# Fitting a Minibinder to a HigB Family Toxin

The target is a HigB family toxin from a type II toxin-antitoxin system of Marinobacter. Its binding site consists mostly of strands, with hydrophobic side chains bordered by polar loops and charged residues.

Target sequence: MRLVGRERVSSSNIGDPSAQAWLSVWMSEISEAQWSSPCDLLDHYPSAQDQGNGMFLFSIGDRGLYLEVLISFSQKIACILHISESNES

Starting binder, 90 residues: SFREKVELFRRRYPKTPEGLAEYVEEHPEDEAAAILLAAMLILLNTGGDLERAKRVLARHFRRSNRRFAREAERPARAFVEMVAALEAEN

Co-folded model of the target and the binder:
Amino acid sequence: MRLVGRERVSSSNIGDPSAQAWLSVWMSEISEAQWSSPCDLLDHYPSAQDQGNGMFLFSIGDRGLYLEVLISFSQKIACILHISESNES
Amino acid sequence: SFREKVELFRRRYPKTPEGLAEYVEEHPEDEAAAILLAAMLILLNTGGDLERAKRVLARHFRRSNRRFAREAERPARAFVEMVAALEAEN
């Protein structure tokens, strides 16, 4: 997929090296992904949370951090929107 | 006028999801372009349901306390409203 918004990862103040490594791998995998539907995504990332309307949350290596991503499968575009801590209410 | 604002916006940025995504990749400092891309994709994901797209955008911006979210809501909503207004004219 075309991945947009990588600068939101690099500009984030995440000091945990293992979280940074996870994000680096994730960015590479999403860029090369050929997913046609949410099912294909969830087969690869079973713990991803489908928020509806193309919005997904990915757990960043069980560190209480989540990557919020907007995906259009028809356009093959993934947009990084936000990195949040768990239980943002 | 509203139509003049729409024309300025259409001249400013690529009009397709692919073109706008390429522009955003090349111009990461242009936050308005990134916001418009998100709004366009949400509108597409809702099948052109303007009211649902506006609710999705509003929910996302309410959940975020970042400068991007606070500065982005009005441009993104304006974009979605412009598309809906043009469709209603036809």

All structures and binding effects here are computed estimates that only experiments could confirm. Each step applies mutations to the running best binder and compares the two.

## Helix 3 and its surroundings

Problem 1. Binder Asn45 rests against target Asn53 and hydrogen-bonds to the backbone of Asn53 and Ile71. What does N45L do?

Solution. Predicted affinity falls. Leucine still meets Asn53, but its side chain cannot form hydrogen bonds, which probably explains the loss.

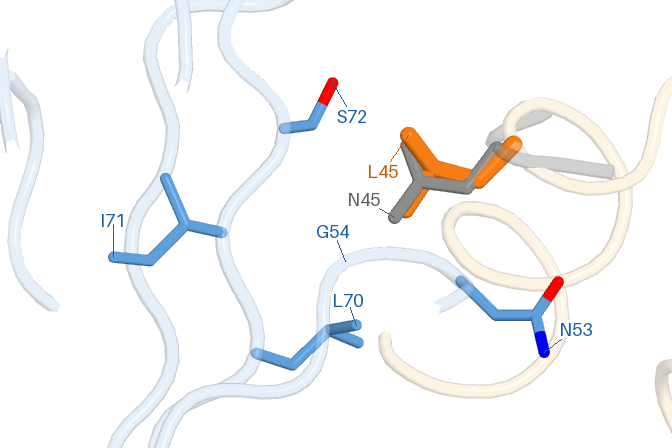
N45L, with the old side chain gray, the new one orange, and target residues including Asn53 and Ile71 blue. Each close-up shows one of several predicted models, with close polar atoms joined by dashes; the description keeps to bonds found in a majority of the models.

Problem 2. Binder Ile35, in helix 3, makes no lasting contact with the target. How does I35L fare?

Solution. It is predicted to bind far better and becomes the running best. Leu35 also stays off the target, but binder Arg63 gains contact with target Leu57 and a backbone hydrogen bond with His82. Moving the side-chain branch away from the backbone may suit the helix and help indirectly.

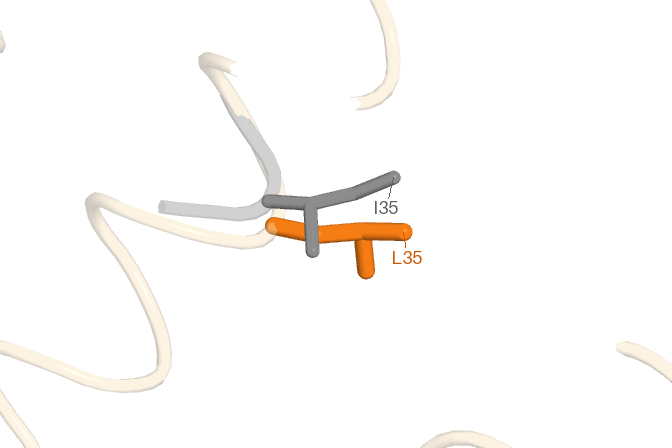
I35L, with no target residue near enough to draw.

Problem 3. Binder Leu44 lies against Gln75 in a target loop. What follows from L44F?

Solution. A far weaker binder is expected. The variant cannot be placed reliably on the target, so crowding by the larger ring is only a guess.

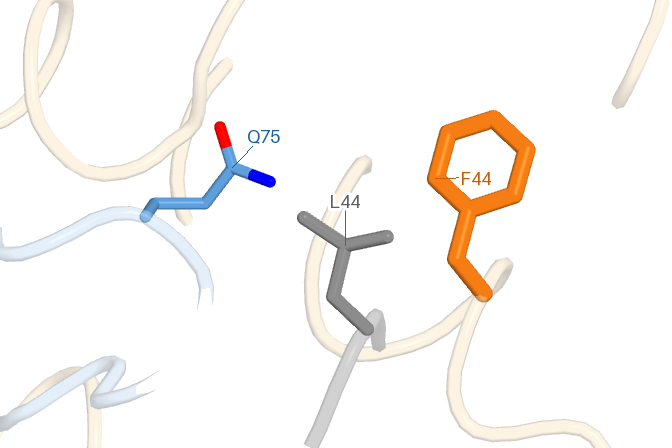
L44F beside target Gln75, with the variant laid onto the earlier design's pose.

Problem 4. Binder Glu18, in helix 2, grazes target Arg2 and Ile77, while Ala34, in helix 3, grazes target Arg8. What happens with E18D and A34F?

Solution. Predicted affinity falls sharply. Asp18 forms a salt bridge with Arg2, and Phe34 reaches target Val4, Arg8, Cys79 and Leu81. However, binder His60 loses Leu81 and binder Arg63 loses target Leu57. The ring may displace helix 4, though neither mutation is tested alone.

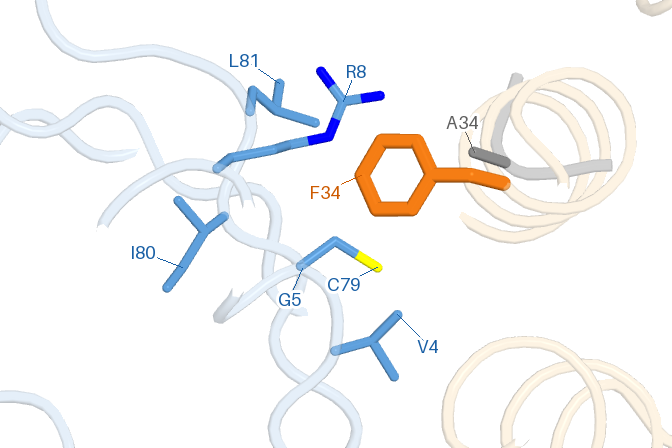
A34F among target Val4, Arg8, Cys79 and Leu81.

## Helix 4 and beyond

Problem 5. Binder Ser64, in helix 4, touches target His82. What is the effect of S64L?

Solution. The variant is inferior by the score. Leu64 keeps that contact, but binder Arg63 loses its links to target Leu57 and His82, suggesting that the hydrophobic bulk disturbs its neighbour.

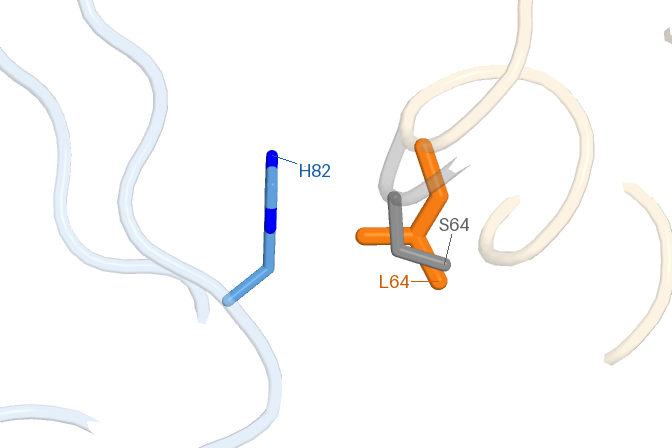
S64L beside target His82.

Problem 6. Binder Arg59 brushes target Gln51. Binder His60 contacts target Met55, Glu68 and Leu81, hydrogen-bonding to Glu68. How do R59T and H60F fare?

Solution. The pair is predicted to bind far worse. Thr59 has no stable partner, Phe60 keeps only Leu81, and the binder also loses contacts with target Leu57 and His82. Phenylalanine's inability to hydrogen-bond to Glu68 may contribute, but the two effects are not separated.

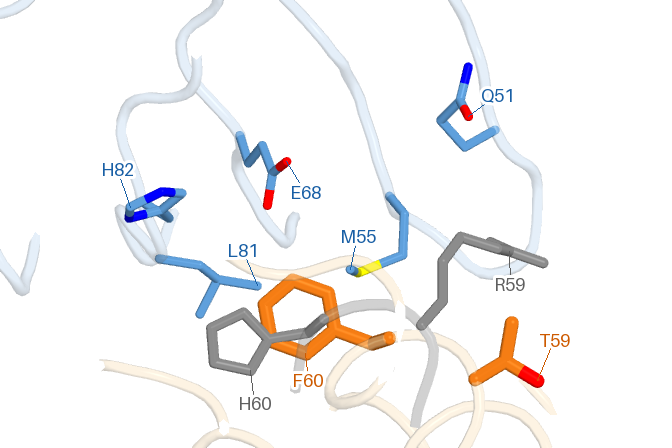
R59T and H60F near target Gln51, Met55, Glu68 and Leu81.

Problem 7. Neither binder Glu71, in a loop, nor binder Glu87, in helix 5, consistently touches the target. What do E71D and E87A do?

Solution. Predicted affinity rises, and both mutations join I35L in the running best. Neither new residue engages the target. Binder Leu41 gains target Gln75, while binder Arg63 loses its backbone hydrogen bond with target His82. These contacts do not explain the gain.

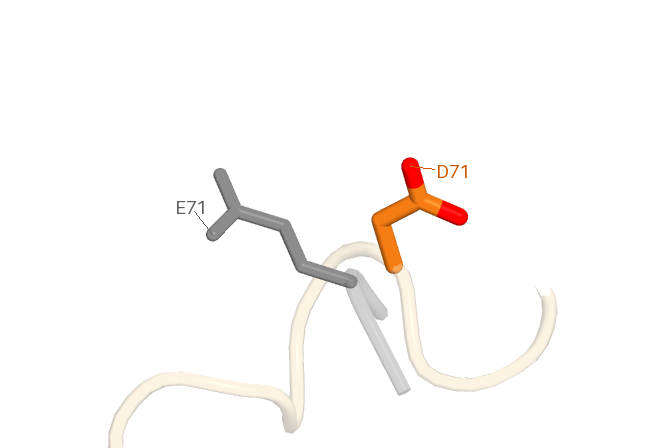
E71D, with no target residue within drawing range.

## The polar borders of the site

Problem 8. Binder Glu18 skims target Arg2 and Ile77, and binder Asn45 bonds to the target backbone. What results from E18L with N45H?

Solution. This design is far inferior by the score. Leu18 meets Ile77 and His45 meets target Asn53 and Gly54, but the backbone hydrogen bonds disappear and binder Thr46 loses Asn53. As in step 1, those missing bonds are a plausible cause, although E18L may share responsibility.

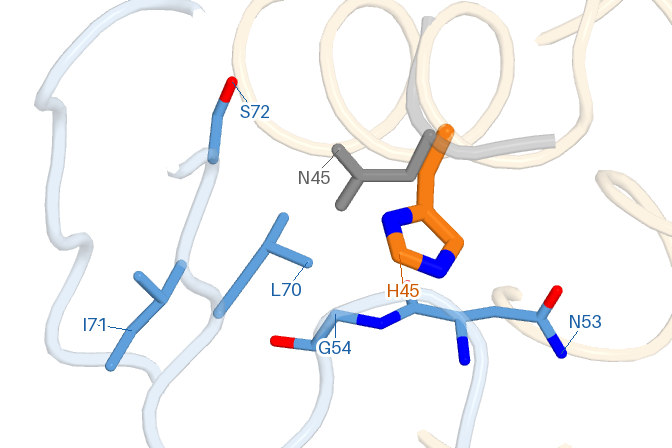
N45H near target Asn53, Gly54 and Ile71.

Problem 9. In helix 4, binder Arg52 just reaches target Asn53. Binder Arg63 hydrogen-bonds to target Gln51, touches Leu57 and forms a salt bridge with Glu68. What about R52N with R63T?

Solution. Predicted affinity is about unchanged, so the running best stays. Asn52 remains marginal and Thr63 disengages. A new hydrogen bond from binder Ser64 to Glu68 may compensate.

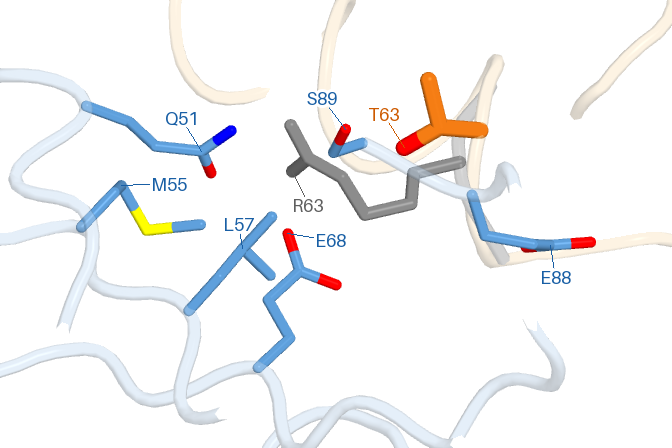
R63T near target Gln51, Leu57 and Glu68.

Problem 10. Binder Ser64 sits against target His82. How does S64N compare?

Solution. It is roughly level by the score and is not kept. Asn64 retains the contact, adding a backbone hydrogen bond with His82 and a hydrogen bond to target Glu68. Losses elsewhere, including binder Arg59's bond to target Gln51, may cancel these gains.

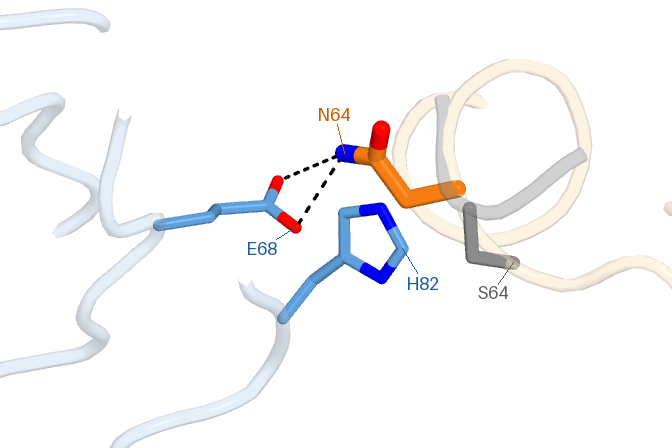
S64N beside target Glu68 and His82.

Problem 11. Binder Glu22, in helix 2, lies along target Arg2 in a salt bridge, and binder Arg52 lightly touches target Asn53. What do E22D and R52Y do?

Solution. The variant is expected to be a much weaker binder. Asp22 keeps the bridge and Tyr52 settles against Asn53, but binder Val56 loses Asn53 and binder Leu37 loses target Cys79. The tyrosine ring may shift the fit, though it is not tested alone.

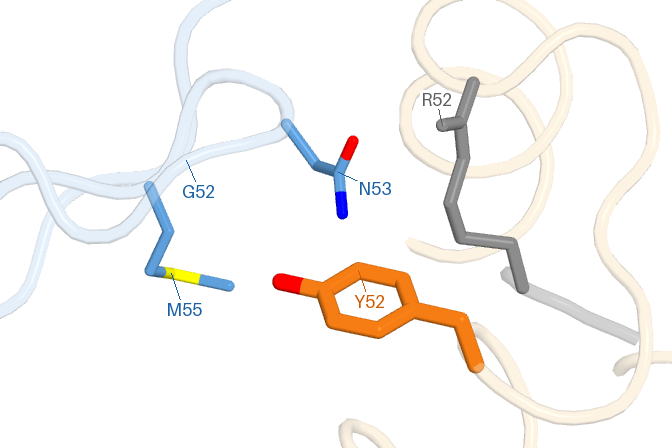
R52Y near target Gly52, Asn53 and Met55.

Problem 12. Binder Glu22 and Glu25 both lean on target Arg2 and pair with its charge. What happens when E22D and E25D shorten them?

Solution. The design is predicted to bind about equally well and is not carried forward. Both aspartates keep their salt bridges, so Arg2 seems to accommodate shorter acids. This also points toward R52Y as the difficulty in step 11.

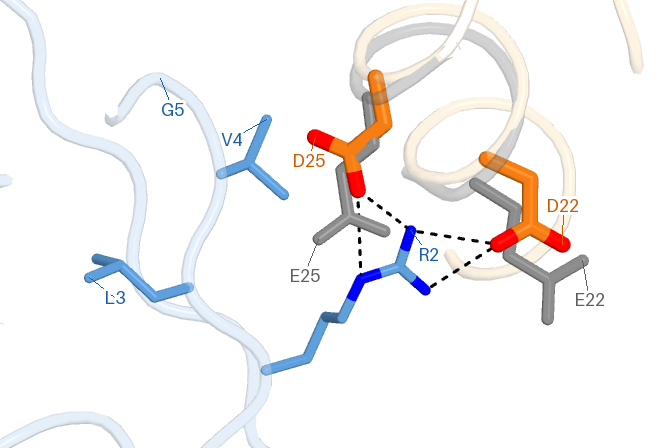
E22D and E25D near target Arg2 and Val4.

Problem 13. E22G removes the side chain that binder Glu22 offers to target Arg2. What follows?

Solution. Predicted affinity hardly moves, and the running best stands. Gly22 only grazes Arg2, which gains a backbone hydrogen bond with binder Glu18 and contact with binder Ala21. The bridge appears dispensable, perhaps because binder Glu25 supplies another.

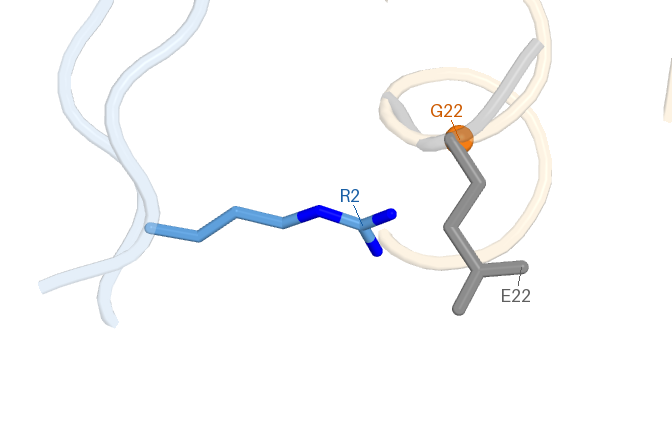
E22G beside target Arg2.

## The hydrophobic centre and its rim

Problem 14. Binder Leu41, in helix 3, nestles among target Leu70, Ser72, Gln75 and Ile77. How does L41F fare?

Solution. Predicted affinity falls steeply. Phe41 trades Gln75 for target Cys79, binder Leu44 also loses Gln75, and binder His60 no longer rests against target Glu68. The ring is probably too bulky to let its neighbours seat properly.

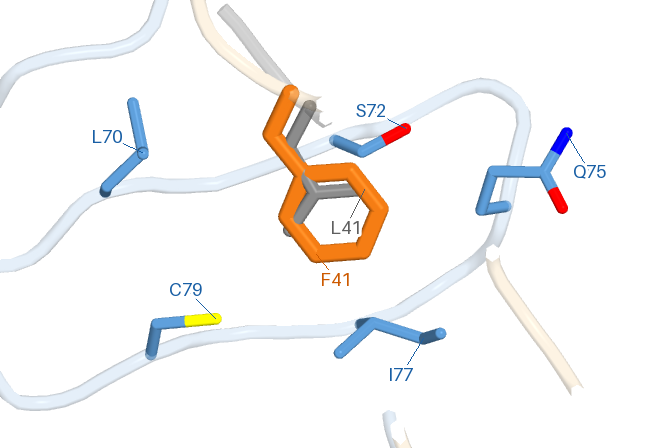
L41F among target Leu70, Ser72, Gln75, Ile77 and Cys79.

Problem 15. Binder Glu18 makes glancing contact with target Arg2 and Ile77, while binder Glu22 pairs with Arg2. What do E18N and E22W do?

Solution. A binder of similar strength is expected, and neither mutation is kept. Both new residues merely brush the target, Asn18 at Arg2, Gln75 and Ile77, and Trp22 at Arg2. Again, the charge at binder position 22 seems optional.

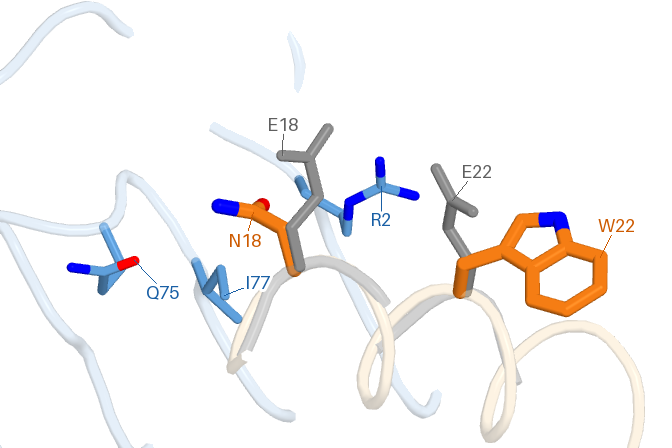
E18N and E22W near target Arg2, Gln75 and Ile77.

Problem 16. Binder Leu37, in helix 3, covers Val4 and Cys79 on the target's strands. What is the effect of L37S?

Solution. The design is predicted to bind worse. Ser37 holds neither contact, and binder Leu41 loses target Ser72 and Gln75. Serine is probably too small and polar for this hydrophobic patch.

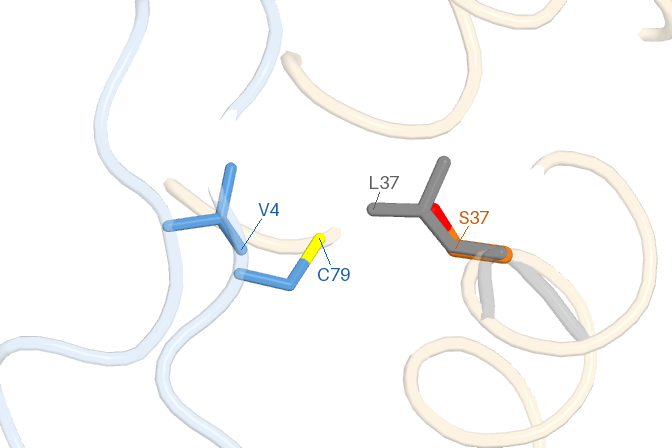
L37S near target Val4 and Cys79.

Problem 17. Binder Thr46, in helix 3, touches Asn53 in a target loop. How does T46H compare?

Solution. It is inferior by the score. His46 still touches Asn53, but binder Leu37 loses target Cys79, and binder Leu41 loses target Ser72 and Gln75. The larger side chain may nudge the helix away from the strands.

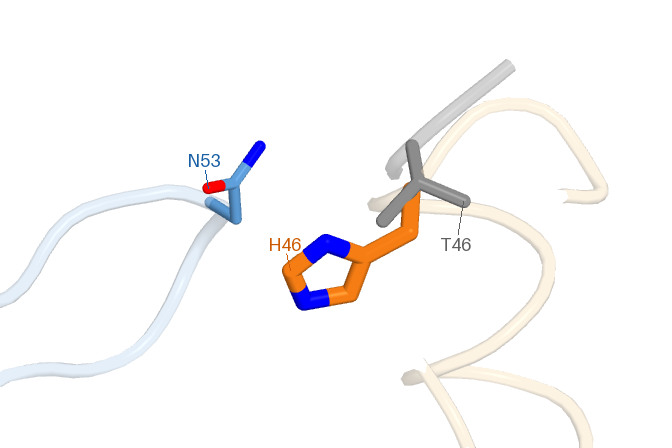
T46H beside target Asn53.

Problem 18. Binder Pro28, in a loop, meets target Glu7, and binder Asn45 bonds to the backbone of target Asn53 and Ile71. What results from P28Q with N45T?

Solution. A weaker binder is expected. Gln28 keeps Glu7 and Thr45 touches Asn53, but the backbone bonds are gone. Though polar, threonine may be too short to make them. The share due to P28Q is unknown.

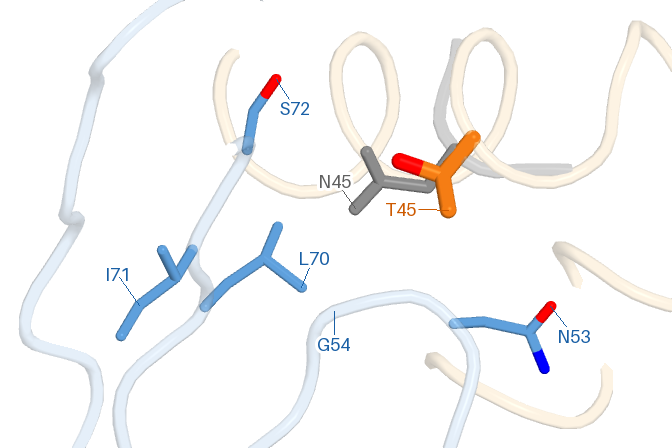
N45T near target Asn53 and Ile71.

Problem 19. Binder Pro17, in helix 2, touches target Gln75. Binder His60 contacts target Leu81 and hydrogen-bonds to Glu68. What do P17L and H60E do?

Solution. Together they are predicted to bind far worse. Leu17 keeps Gln75, while Glu60 contacts target Met55 and Leu81 but puts a negative charge beside Glu68. Repulsion in place of a hydrogen bond is a likely cause, though P17L may contribute.

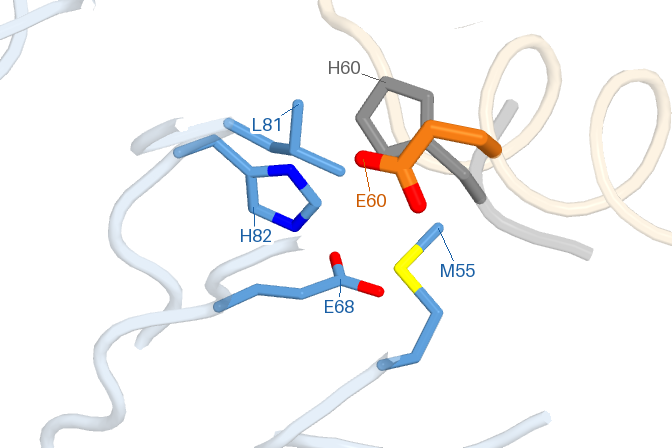
H60E near target Met55, Glu68 and Leu81.

## The whole interface

The best design comes from step 7 and carries I35L, E71D and E87A. It is predicted to bind far better than the start, with a confidently modelled interface.

Final sequence: SFREKVELFRRRYPKTPEGLAEYVEEHPEDEAAALLLAAMLILLNTGGDLERAKRVLARHFRRSNRRFARDAERPARAFVEMVAALAAEN

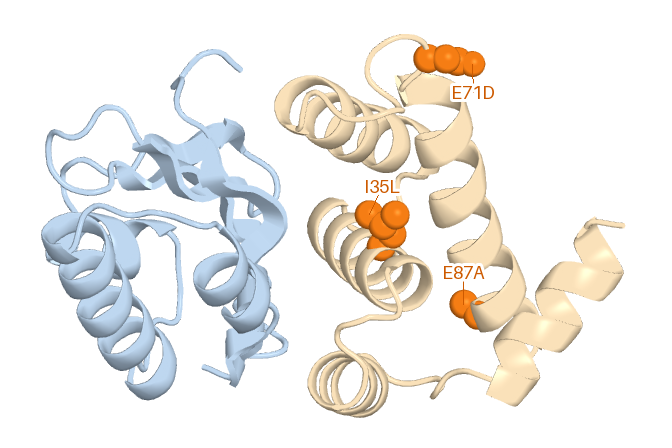
The final complex, with the target pale blue, the binder pale orange and the mutated side chains as orange spheres.

The predictions favor a helix 3 that lays Leu37 and Leu41 over the target's hydrophobic strands, Leu44 against target Gln75, and compact Thr46 against target Asn53. They also favor two polar binder residues: Asn45 for the target backbone at Asn53 and Ile71, and His60 for target Glu68. Every variant replacing either is predicted to bind worse, although His60 is never changed alone.

The binder's rim looks more forgiving. Position 22 accepts varied side chains, position 25 pairs with target Arg2 as either acid, and Arg63 appears replaceable. The predicted gains come from positions without lasting target contact, so the supporting scaffold deserves attention too.

On the binder, the predictions disfavor phenylalanine at 41 or 44, serine at 37, histidine at 46 and leucine at 64. Paired mutations also argue, less certainly, against aromatic rings at 34 or 52 and an acid at 60, facing target Glu68.